Changing a minibinder's side chains against a Cyclobacterium pyrophosphokinase

The target was 2-amino-4-hydroxy-6-hydroxymethyldihydropteridine pyrophosphokinase from Cyclobacterium, or possibly one domain of it: MHQVVLGLGGNMGDRLSLLNKAGKLLSQKMMLVRESTIYQTAAWGGKSEAAYLNQVLVMKTSLSALDCLDFILDIENQLGRKRFLKWGDRTMDIDILYFDNEIINTEKLKVPHPHLASRNFVLVPLAEILPDFVHPQIEKSSMVLMEECEDCLKVKKWHNLAE

The starting design was a minibinder of 66 residues: QILTPQDRRDLAFIRDVVRKNVRIMRQYRSPGARREAAAVQRPLLREFLAEYGLERQLDELMKMFQ

Folding the sequences together gives this model.
Amino acid sequence: MHQVVLGLGGNMGDRLSLLNKAGKLLSQKMMLVRESTIYQTAAWGGKSEAAYLNQVLVMKTSLSALDCLDFILDIENQLGRKRFLKWGDRTMDIDILYFDNEIINTEKLKVPHPHLASRNFVLVPLAEILPDFVHPQIEKSSMVLMEECEDCLKVKKWHNLAE
Amino acid sequence: QILTPQDRRDLAFIRDVVRKNVRIMRQYRSPGARREAAAVQRPLLREFLAEYGLERQLDELMKMFQ
């Protein structure tokens, strides 16, 4: 059984509904252990004003790292993933942030995710649910990575979940 | 056995994990989809509980949140 840490995000369509659908589809082959609150950030790249919604999940699974990738790509396709000329606009992206304490560096898969330490929209939710988890390559906890991150993008809790 | 404060926090966490996954399985509307999800989830939940010596309590814990 493996621990897989996933980053979820999107800025198109009914983003909250898509996050919920992604979690349900992931649960077909993975067991939910922890989930962050949902955070919002401004859209990047200039043509969309819609905020990104981001969430981090901790899952357990019997799948290998490559099988997790294949499963995730299938989920993204089911959720109507569309690519636009401009980067940054996504219906739903699911990224593998960590897979156990492994370092994987192949053409198909890089784990830990190569950009997680430079992205506030990853680090803020990650530090909420795994503050003490140590990055196996950088050798710093999620909390330290968040504190040292130079990303200026504002990341704040999404309040519409409070109904 | 003596229950420490850590043991009590672990039990609360374990119950929350079981509760969340039982609720997710209930969201599947097709009986076939629910059976497929349960076939994946039950072994994972059992192995998770085994880390705490609670694998024999799987059915009791799942029943609490049905």

The target site ran from a helix bearing Lys24, Ser27, Gln28 and Lys29, through Met30, into a strand spanning Met31 to Glu35. Met1, Lys60, Thr61 and Ser62 lay alongside. The binder met this surface with its first helix (Phe13 to Gln27 at the interface), the loop residue Tyr28 and its second helix (Val40 to Glu51).

All structures were computer models, and all binding effects were predicted from them rather than measured. Each design was made by changing the best design so far and was compared with it.

1. The Lys20Arg/Leu45Met/Glu47Met variant may well have bound less tightly than the starting design, according to the model, and was set aside. In the first helix, Lys20 had formed a salt bridge with target Glu35, whereas Arg20 lay against target Leu32. In the second, Met45 kept leucine's contact with target Met31, and Met47 still touched target Met1 but lacked glutamate's hydrogen bond to its backbone. The lost polar contacts could explain the decline, though no single change could be blamed.

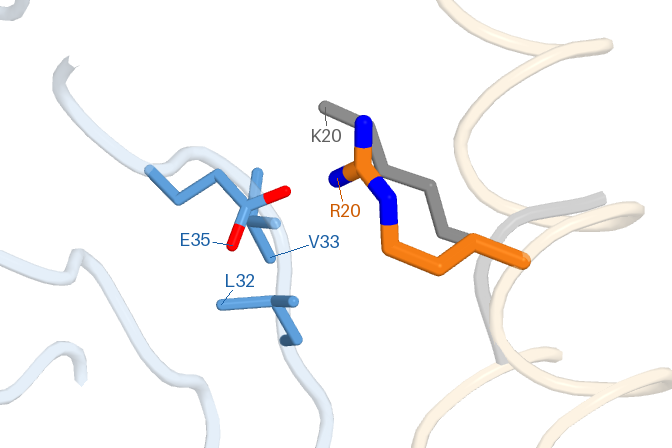
Lys20Arg near target Leu32, Val33 and Glu35, with the old side chain in gray, the new one in orange and target residues in blue. The close-ups each come from a single predicted structure, whose polar contacts are dashed; the discussion ignores those that don't recur across predictions.

2. What was modeled next was Ala38Val, which appeared to leave binding about the same and was not kept. Neither side chain at this second-helix position made lasting contact with the target, so the extra nonpolar bulk presumably had nothing to bury itself against.

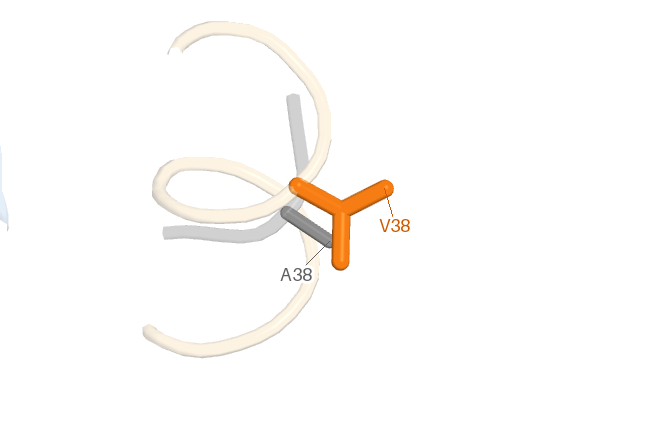
Ala38Val, with no target residue near enough to be drawn.

3. The Ala33Gly/Gln41His mutant was expected to bind about as avidly as the starting design, and was not adopted. Position 33, in the second helix, stayed clear of the target. Further along, Gln41 had hydrogen-bonded to the backbone of target Ser27 and Met30 and touched Met31. His41 kept the bond to Ser27 and rested against that residue, while binder Tyr28 lost contact with target Gln28. Histidine can donate a hydrogen bond as glutamine does, which may have made it an adequate substitute.

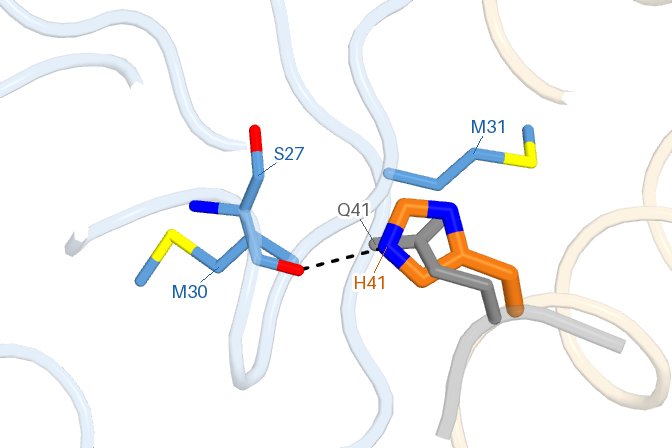
Gln41His beside target Ser27, Met30 and Met31.

4. Gln41Glu probably impaired binding severely in the prediction, and was discarded. The model could no longer place the binder reliably. Glutamate has nearly the shape of glutamine, but its charged carboxylate cannot donate hydrogen bonds. If Gln41 was donating to the backbone carbonyls of target Ser27 and Met30, glutamate would have set a negative charge against those oxygens, a problem histidine avoided.

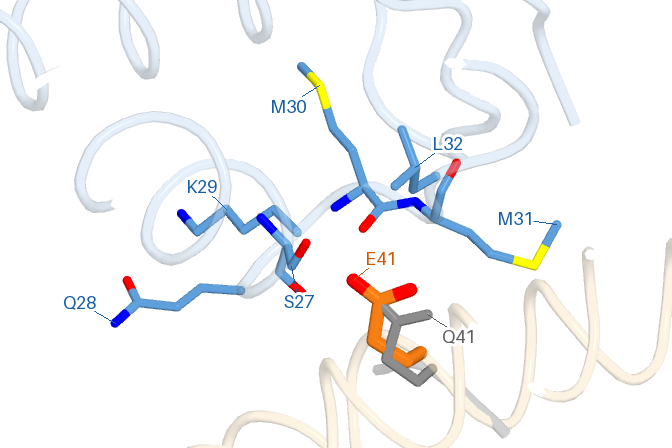
Gln41Glu, overlaid on the earlier design's pose, with target Ser27, Met30 and Met31.

5. Taken alone, Val17Phe may well have made predicted binding far weaker, and it was dropped. Val17 had rested against target Val33 from the first helix, but the variant had no dependable bound arrangement. Both side chains are hydrophobic, so size was the likely difficulty: an aromatic ring may not have fitted between the helix and the target strand.

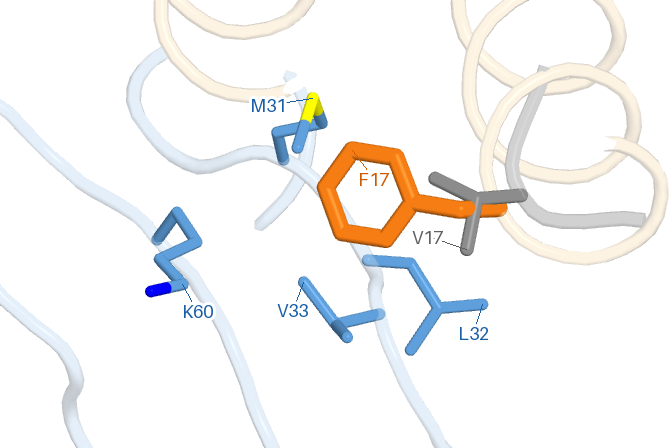
Val17Phe, overlaid on the earlier design's pose, with target Met31, Leu32, Val33 and Lys60.

6. The change modeled here was Gln27Lys, which appeared to impair binding and was not kept. Gln27, at the end of the first helix, had lain against target Lys24, whereas Lys27 only grazed it. Repulsion between the two positive charges was a plausible cause.

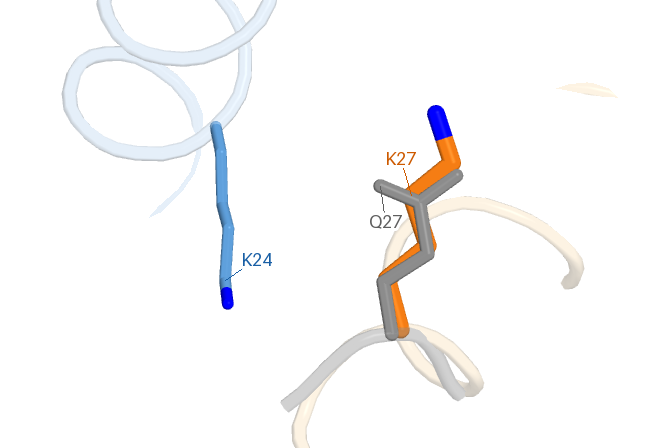
Gln27Lys next to target Lys24.

7. The Gln27Glu/Tyr28Phe/Val40Tyr mutant was expected to bind more avidly than the starting design, and became the best design so far. Glu27 kept the contact with target Lys24 and added a hydrogen bond to it involving the backbone. Phe28 gave up tyrosine's bond to the Lys24 backbone but lay against target Lys24 and Gln28. Where Val40 had touched target Gln28 and Lys29, the longer Tyr40 lay along Lys29 and hydrogen-bonded to its backbone and to target Ser62.

Elsewhere, binder Ile24 gained contact with target Lys24, and binder Phe48 with target Val33 and Lys60, while binder Phe13, Gln41 and Leu44 each lost part of their hold. The gain could not be assigned to any one change.

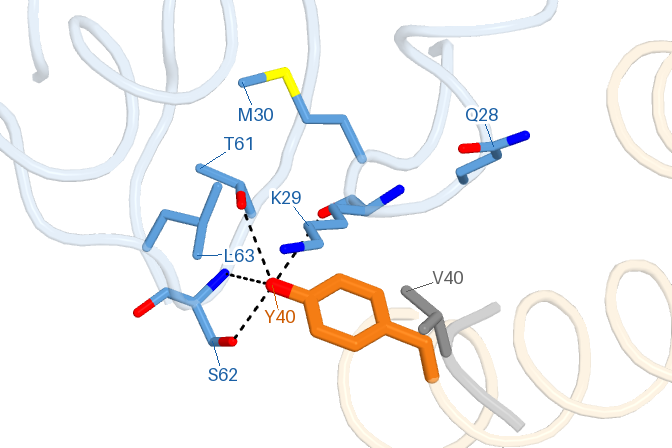
Val40Tyr among target Gln28, Lys29 and Ser62.

8. Leu44Phe probably impaired binding greatly, as computed, and was rejected. Leu44, in the second helix, had sat among target Met1, Met31, Lys60, Thr61 and Ser62. Phe44 kept most of these neighbors, exchanging Lys60 for Lys29. Binder Asn21 lost touch with target Met31, although binder Tyr40 and Gln41 gained contacts. These shifts did not explain so large a drop; the rigid ring may simply have fitted the hollow less well than leucine.

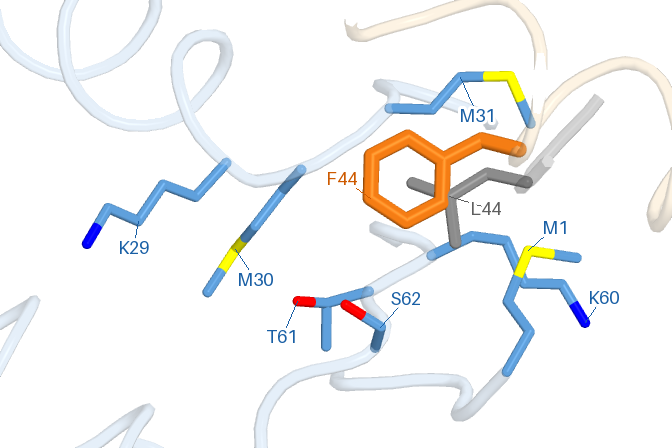
Leu44Phe among target Met1, Lys29, Met31, Thr61 and Ser62.

9. On its own, Ala37Asn may well have tightened binding, according to the model, and it was carried forward. Ala37, in the second helix, had only brushed target Ser27 and Gln28. Asn37 reached far enough to hydrogen-bond to the Ser27 backbone, so the gain plausibly came from giving an available polar group a partner. Binder Val17, Ile24 and Tyr40 also gained contacts with target Met31, Leu32 and Gln28, respectively. Binder Lys20 lost its salt bridge to target Glu35, and binder Leu44 its contact with target Lys60.

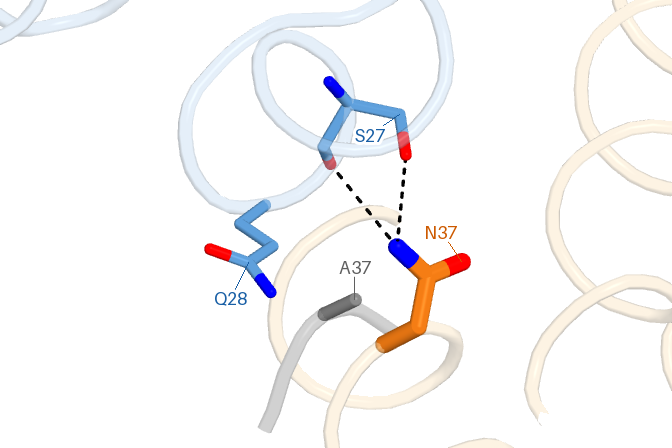
Ala37Asn facing target Ser27 and Gln28.

10. Modeling Gln1Ser/Phe28Tyr appeared to leave binding largely unaffected, and neither change was kept. The binder's first residue had no persistent target contact in either form. In the loop, Tyr28 stayed against target Lys24 and hydrogen-bonded to its backbone and to target Ser27, but lost phenylalanine's contact with Gln28. The new bonds may only have repaid that loss and the cost of taking a hydroxyl out of water.

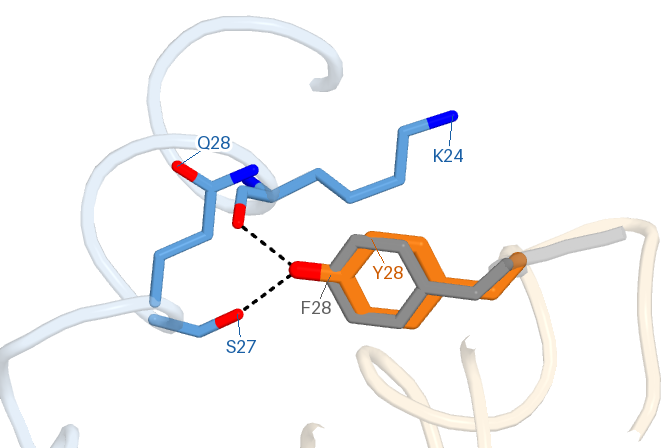
Phe28Tyr with target Lys24, Ser27 and Gln28.

11. The Ile24Val/Gln41Glu mutant was expected to bind far less avidly than the best design so far, and was discarded. No trustworthy complex emerged. Ile24, in the first helix, had touched target Lys24 and Leu32, and valine would have offered less reach. However, Gln41Glu had already been very damaging alone, so this design said little about valine.

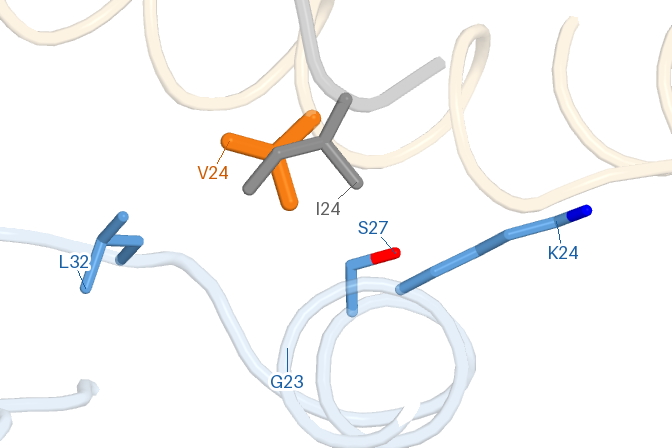
Ile24Val, overlaid on the earlier design's pose, with target Lys24 and Leu32.

12. Asn21Asp/Leu44Ile/Glu47Leu probably impaired modeled binding severely, and was dropped. The binder's placement became uncertain. Asn21, in the first helix, had touched target Met31 and Leu32 and hydrogen-bonded to the Leu32 backbone, and aspartate lacks its amide donor. Isoleucine branches closer to the backbone than leucine, which could have disturbed the fit of position 44 against target Met30, Met31 and Thr61. Glu47 had touched only target Met1. The three effects could not be separated.

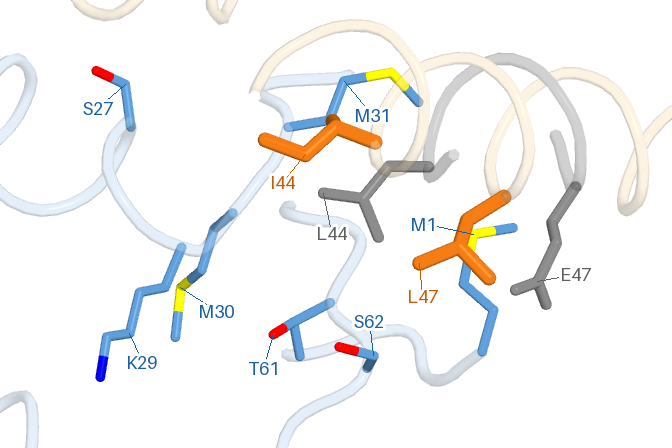
Leu44Ile/Glu47Leu, overlaid on the earlier design's pose, with target Met1, Met30, Met31 and Thr61.

13. The Asn21Trp/Phe28Tyr/Glu47Leu variant may well have bound far less tightly in the prediction, and was set aside. Again the model found no convincing way to seat the binder. Tyrosine had been tolerated at position 28, which pointed toward the other changes. Tryptophan could have crowded target Met31 and Leu32 while sacrificing asparagine's backbone bond. Yet Glu47Leu, beside target Met1, was shared with the previous design and could not be cleared.

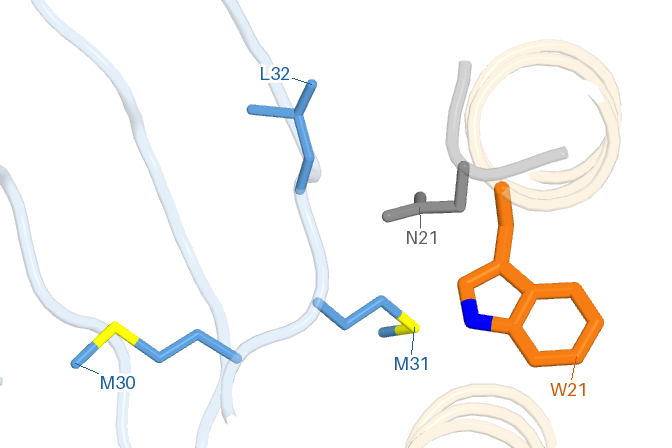
Asn21Trp beside target Met30, Met31 and Leu32.

14. What was modeled in this case was Tyr40Val, which appeared to impair binding greatly and was not kept. Tyr40 had covered target Gln28 and Lys29, while the shorter valine touched only Lys29. Binder Val17 and Asn21 both lost contact with target Met31, although binder Lys20 traded simple contact with target Glu35 for a salt bridge. In this sequence, the ring may have helped hold both helices in position.

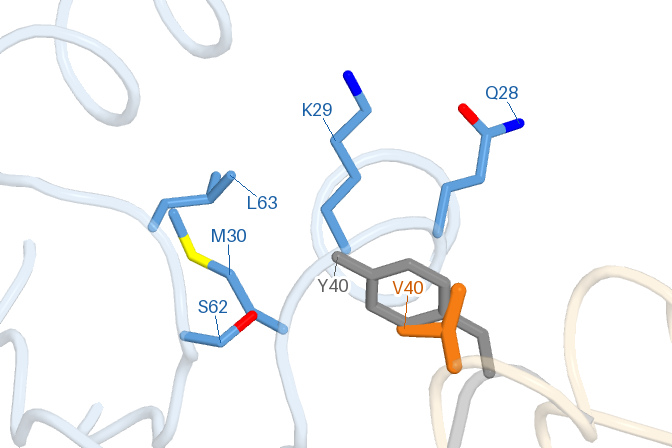
Tyr40Val near target Gln28, Lys29 and Ser62.

15. The Phe28Tyr mutant was expected to bind much as the best design so far did, and phenylalanine was retained. Tyr28 again lay against target Lys24 and bonded to its backbone while losing contact with target Gln28. With the change now isolated, the hydroxyl seemed to offer no net benefit.

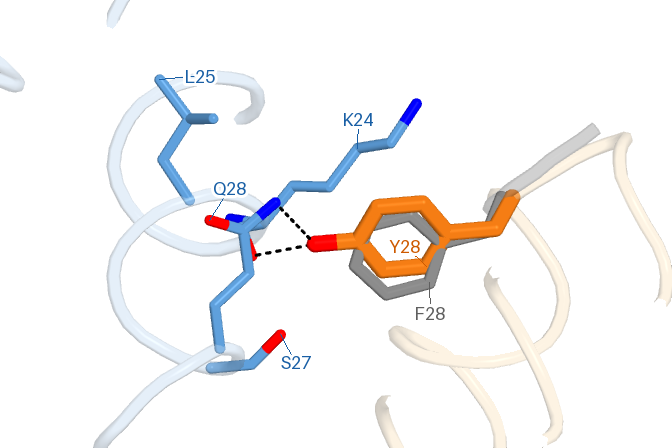
Phe28Tyr with target Lys24, Leu25, Ser27 and Gln28.

16. Glu27Met/Tyr40Val probably improved binding, as computed, and both changes entered the best design so far. Met27 preserved glutamate's backbone hydrogen bond with target Lys24, and its flexible nonpolar side chain lay against both Lys24 and target Asn20. Val40 touched target Gln28 but not Lys29. Because this design differed from design 14 only at position 27, methionine accounted for the turnaround, perhaps by covering more of the target helix. A change that was costly alone had proved acceptable in different company, though Met27 was never tried with Tyr40.

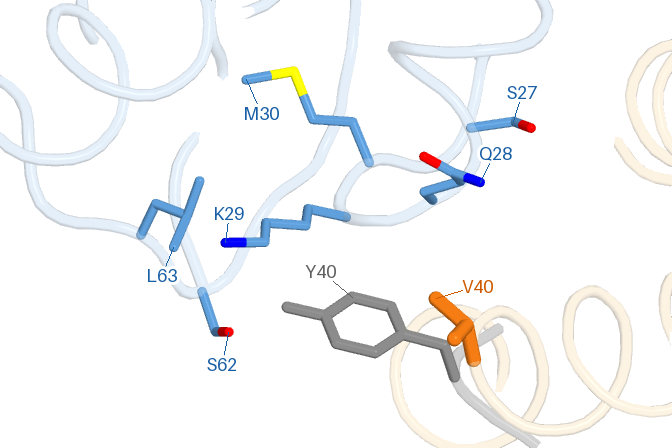
Tyr40Val with target Ser27, Gln28 and Lys29.

17. The Lys20Glu/Leu44Gln/Phe48Asn variant may well have bound far less tightly, by the model's account, and was rejected. It yielded no reliable bound structure. Lys20 had touched target Leu32 and Glu35, so glutamate risked repulsion from the latter. Leu44 and Phe48, in the second helix, had together covered target Met1, Met30, Met31, Val33, Lys60 and Thr61. Polar amides would be poor partners for this largely hydrophobic patch, but any of the changes might have contributed.

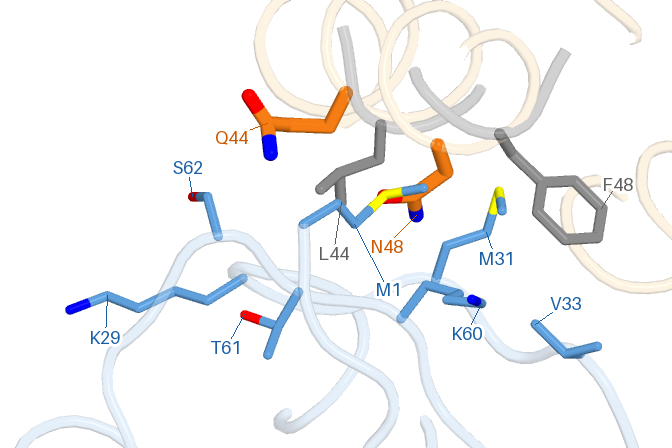
Leu44Gln/Phe48Asn, overlaid on the earlier design's pose, with target Met1, Met31, Val33, Lys60 and Thr61.

18. Phe48Tyr, when modeled, appeared to leave binding essentially unaffected, and was not adopted. Both rings lay against target Met1, Met31, Val33 and Lys60. The ring presumably did the work, with the hydroxyl accommodated but forming no new bond.

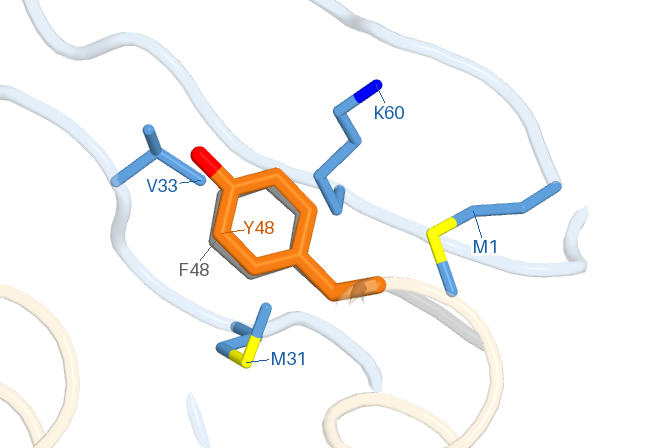
Phe48Tyr among target Met1, Met31, Val33 and Lys60.

19. The Met27Leu/Gln41Val/Leu44Phe mutant was expected to bind far less avidly than the best design so far, and was discarded. Its position on the target could not be established. Valine could not reproduce the side-chain bonds from Gln41 to the backbone of target Ser27 and Met30, and Leu44Phe had already been costly alone. Whether leucine could replace Met27 against target Asn20 and Lys24 remained unknown.

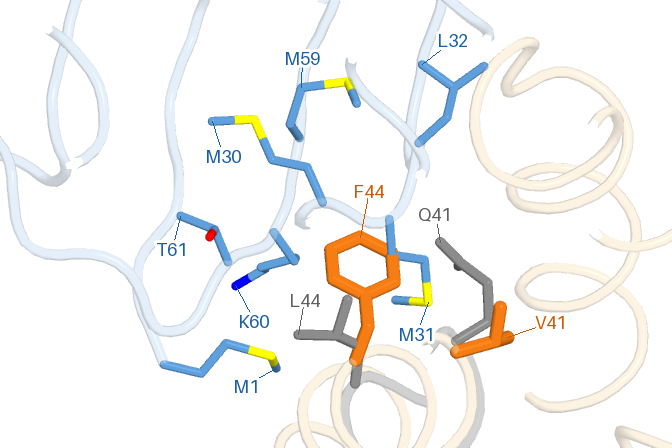
Leu44Phe/Gln41Val, overlaid on the earlier design's pose, with target Met1, Met30, Met31 and Thr61.

The best design overall was design 16, which differed from the start by Gln27Met/Tyr28Phe/Ala37Asn. It was predicted to bind far better than the starting design, with a confidently modeled interface.

Its sequence was: QILTPQDRRDLAFIRDVVRKNVRIMRMFRSPGARRENAAVQRPLLREFLAEYGLERQLDELMKMFQ

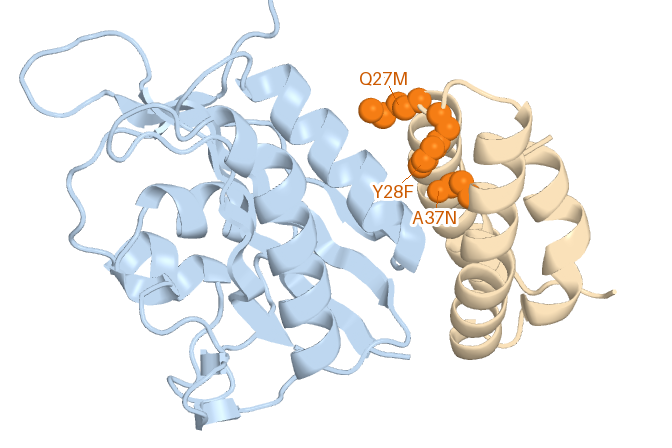
The whole final complex, with the target in pale blue, the binder in pale orange and side chains that differ from the start as orange spheres.

The predictions favored a closely fitted hydrophobic center over target Met31, Leu32 and Val33. Binder Phe13, Val17, Ile24, Leu44, Leu45 and Phe48 supplied it, with a small side chain preferred at 17, leucine at 44 and either phenylalanine or tyrosine at 48. Around it, they favored neutral side chains able to hydrogen-bond to the target backbone: binder Asn21 to Leu32, Asn37 to Ser27, and Gln41 to Ser27 and Met30, with histidine a possible substitute at 41.

Against the target helix, the models preferred methionine at binder position 27 and accepted either phenylalanine or tyrosine at 28. Position 40 depended on context, favoring tyrosine when Glu27 was present but allowing valine with Met27. At the rim, binder Arg23 and Glu51 formed salt bridges with target Glu35 and Lys60, though their worth was untested, and changes at binder positions 1, 33 and 38 brought no evident gain.

The predictions argued most clearly against phenylalanine at binder position 17 or 44, glutamate at 41 and lysine at 27. On weaker evidence from combined changes, they also discouraged replacing Asn21 or putting polar amides at 44 and 48.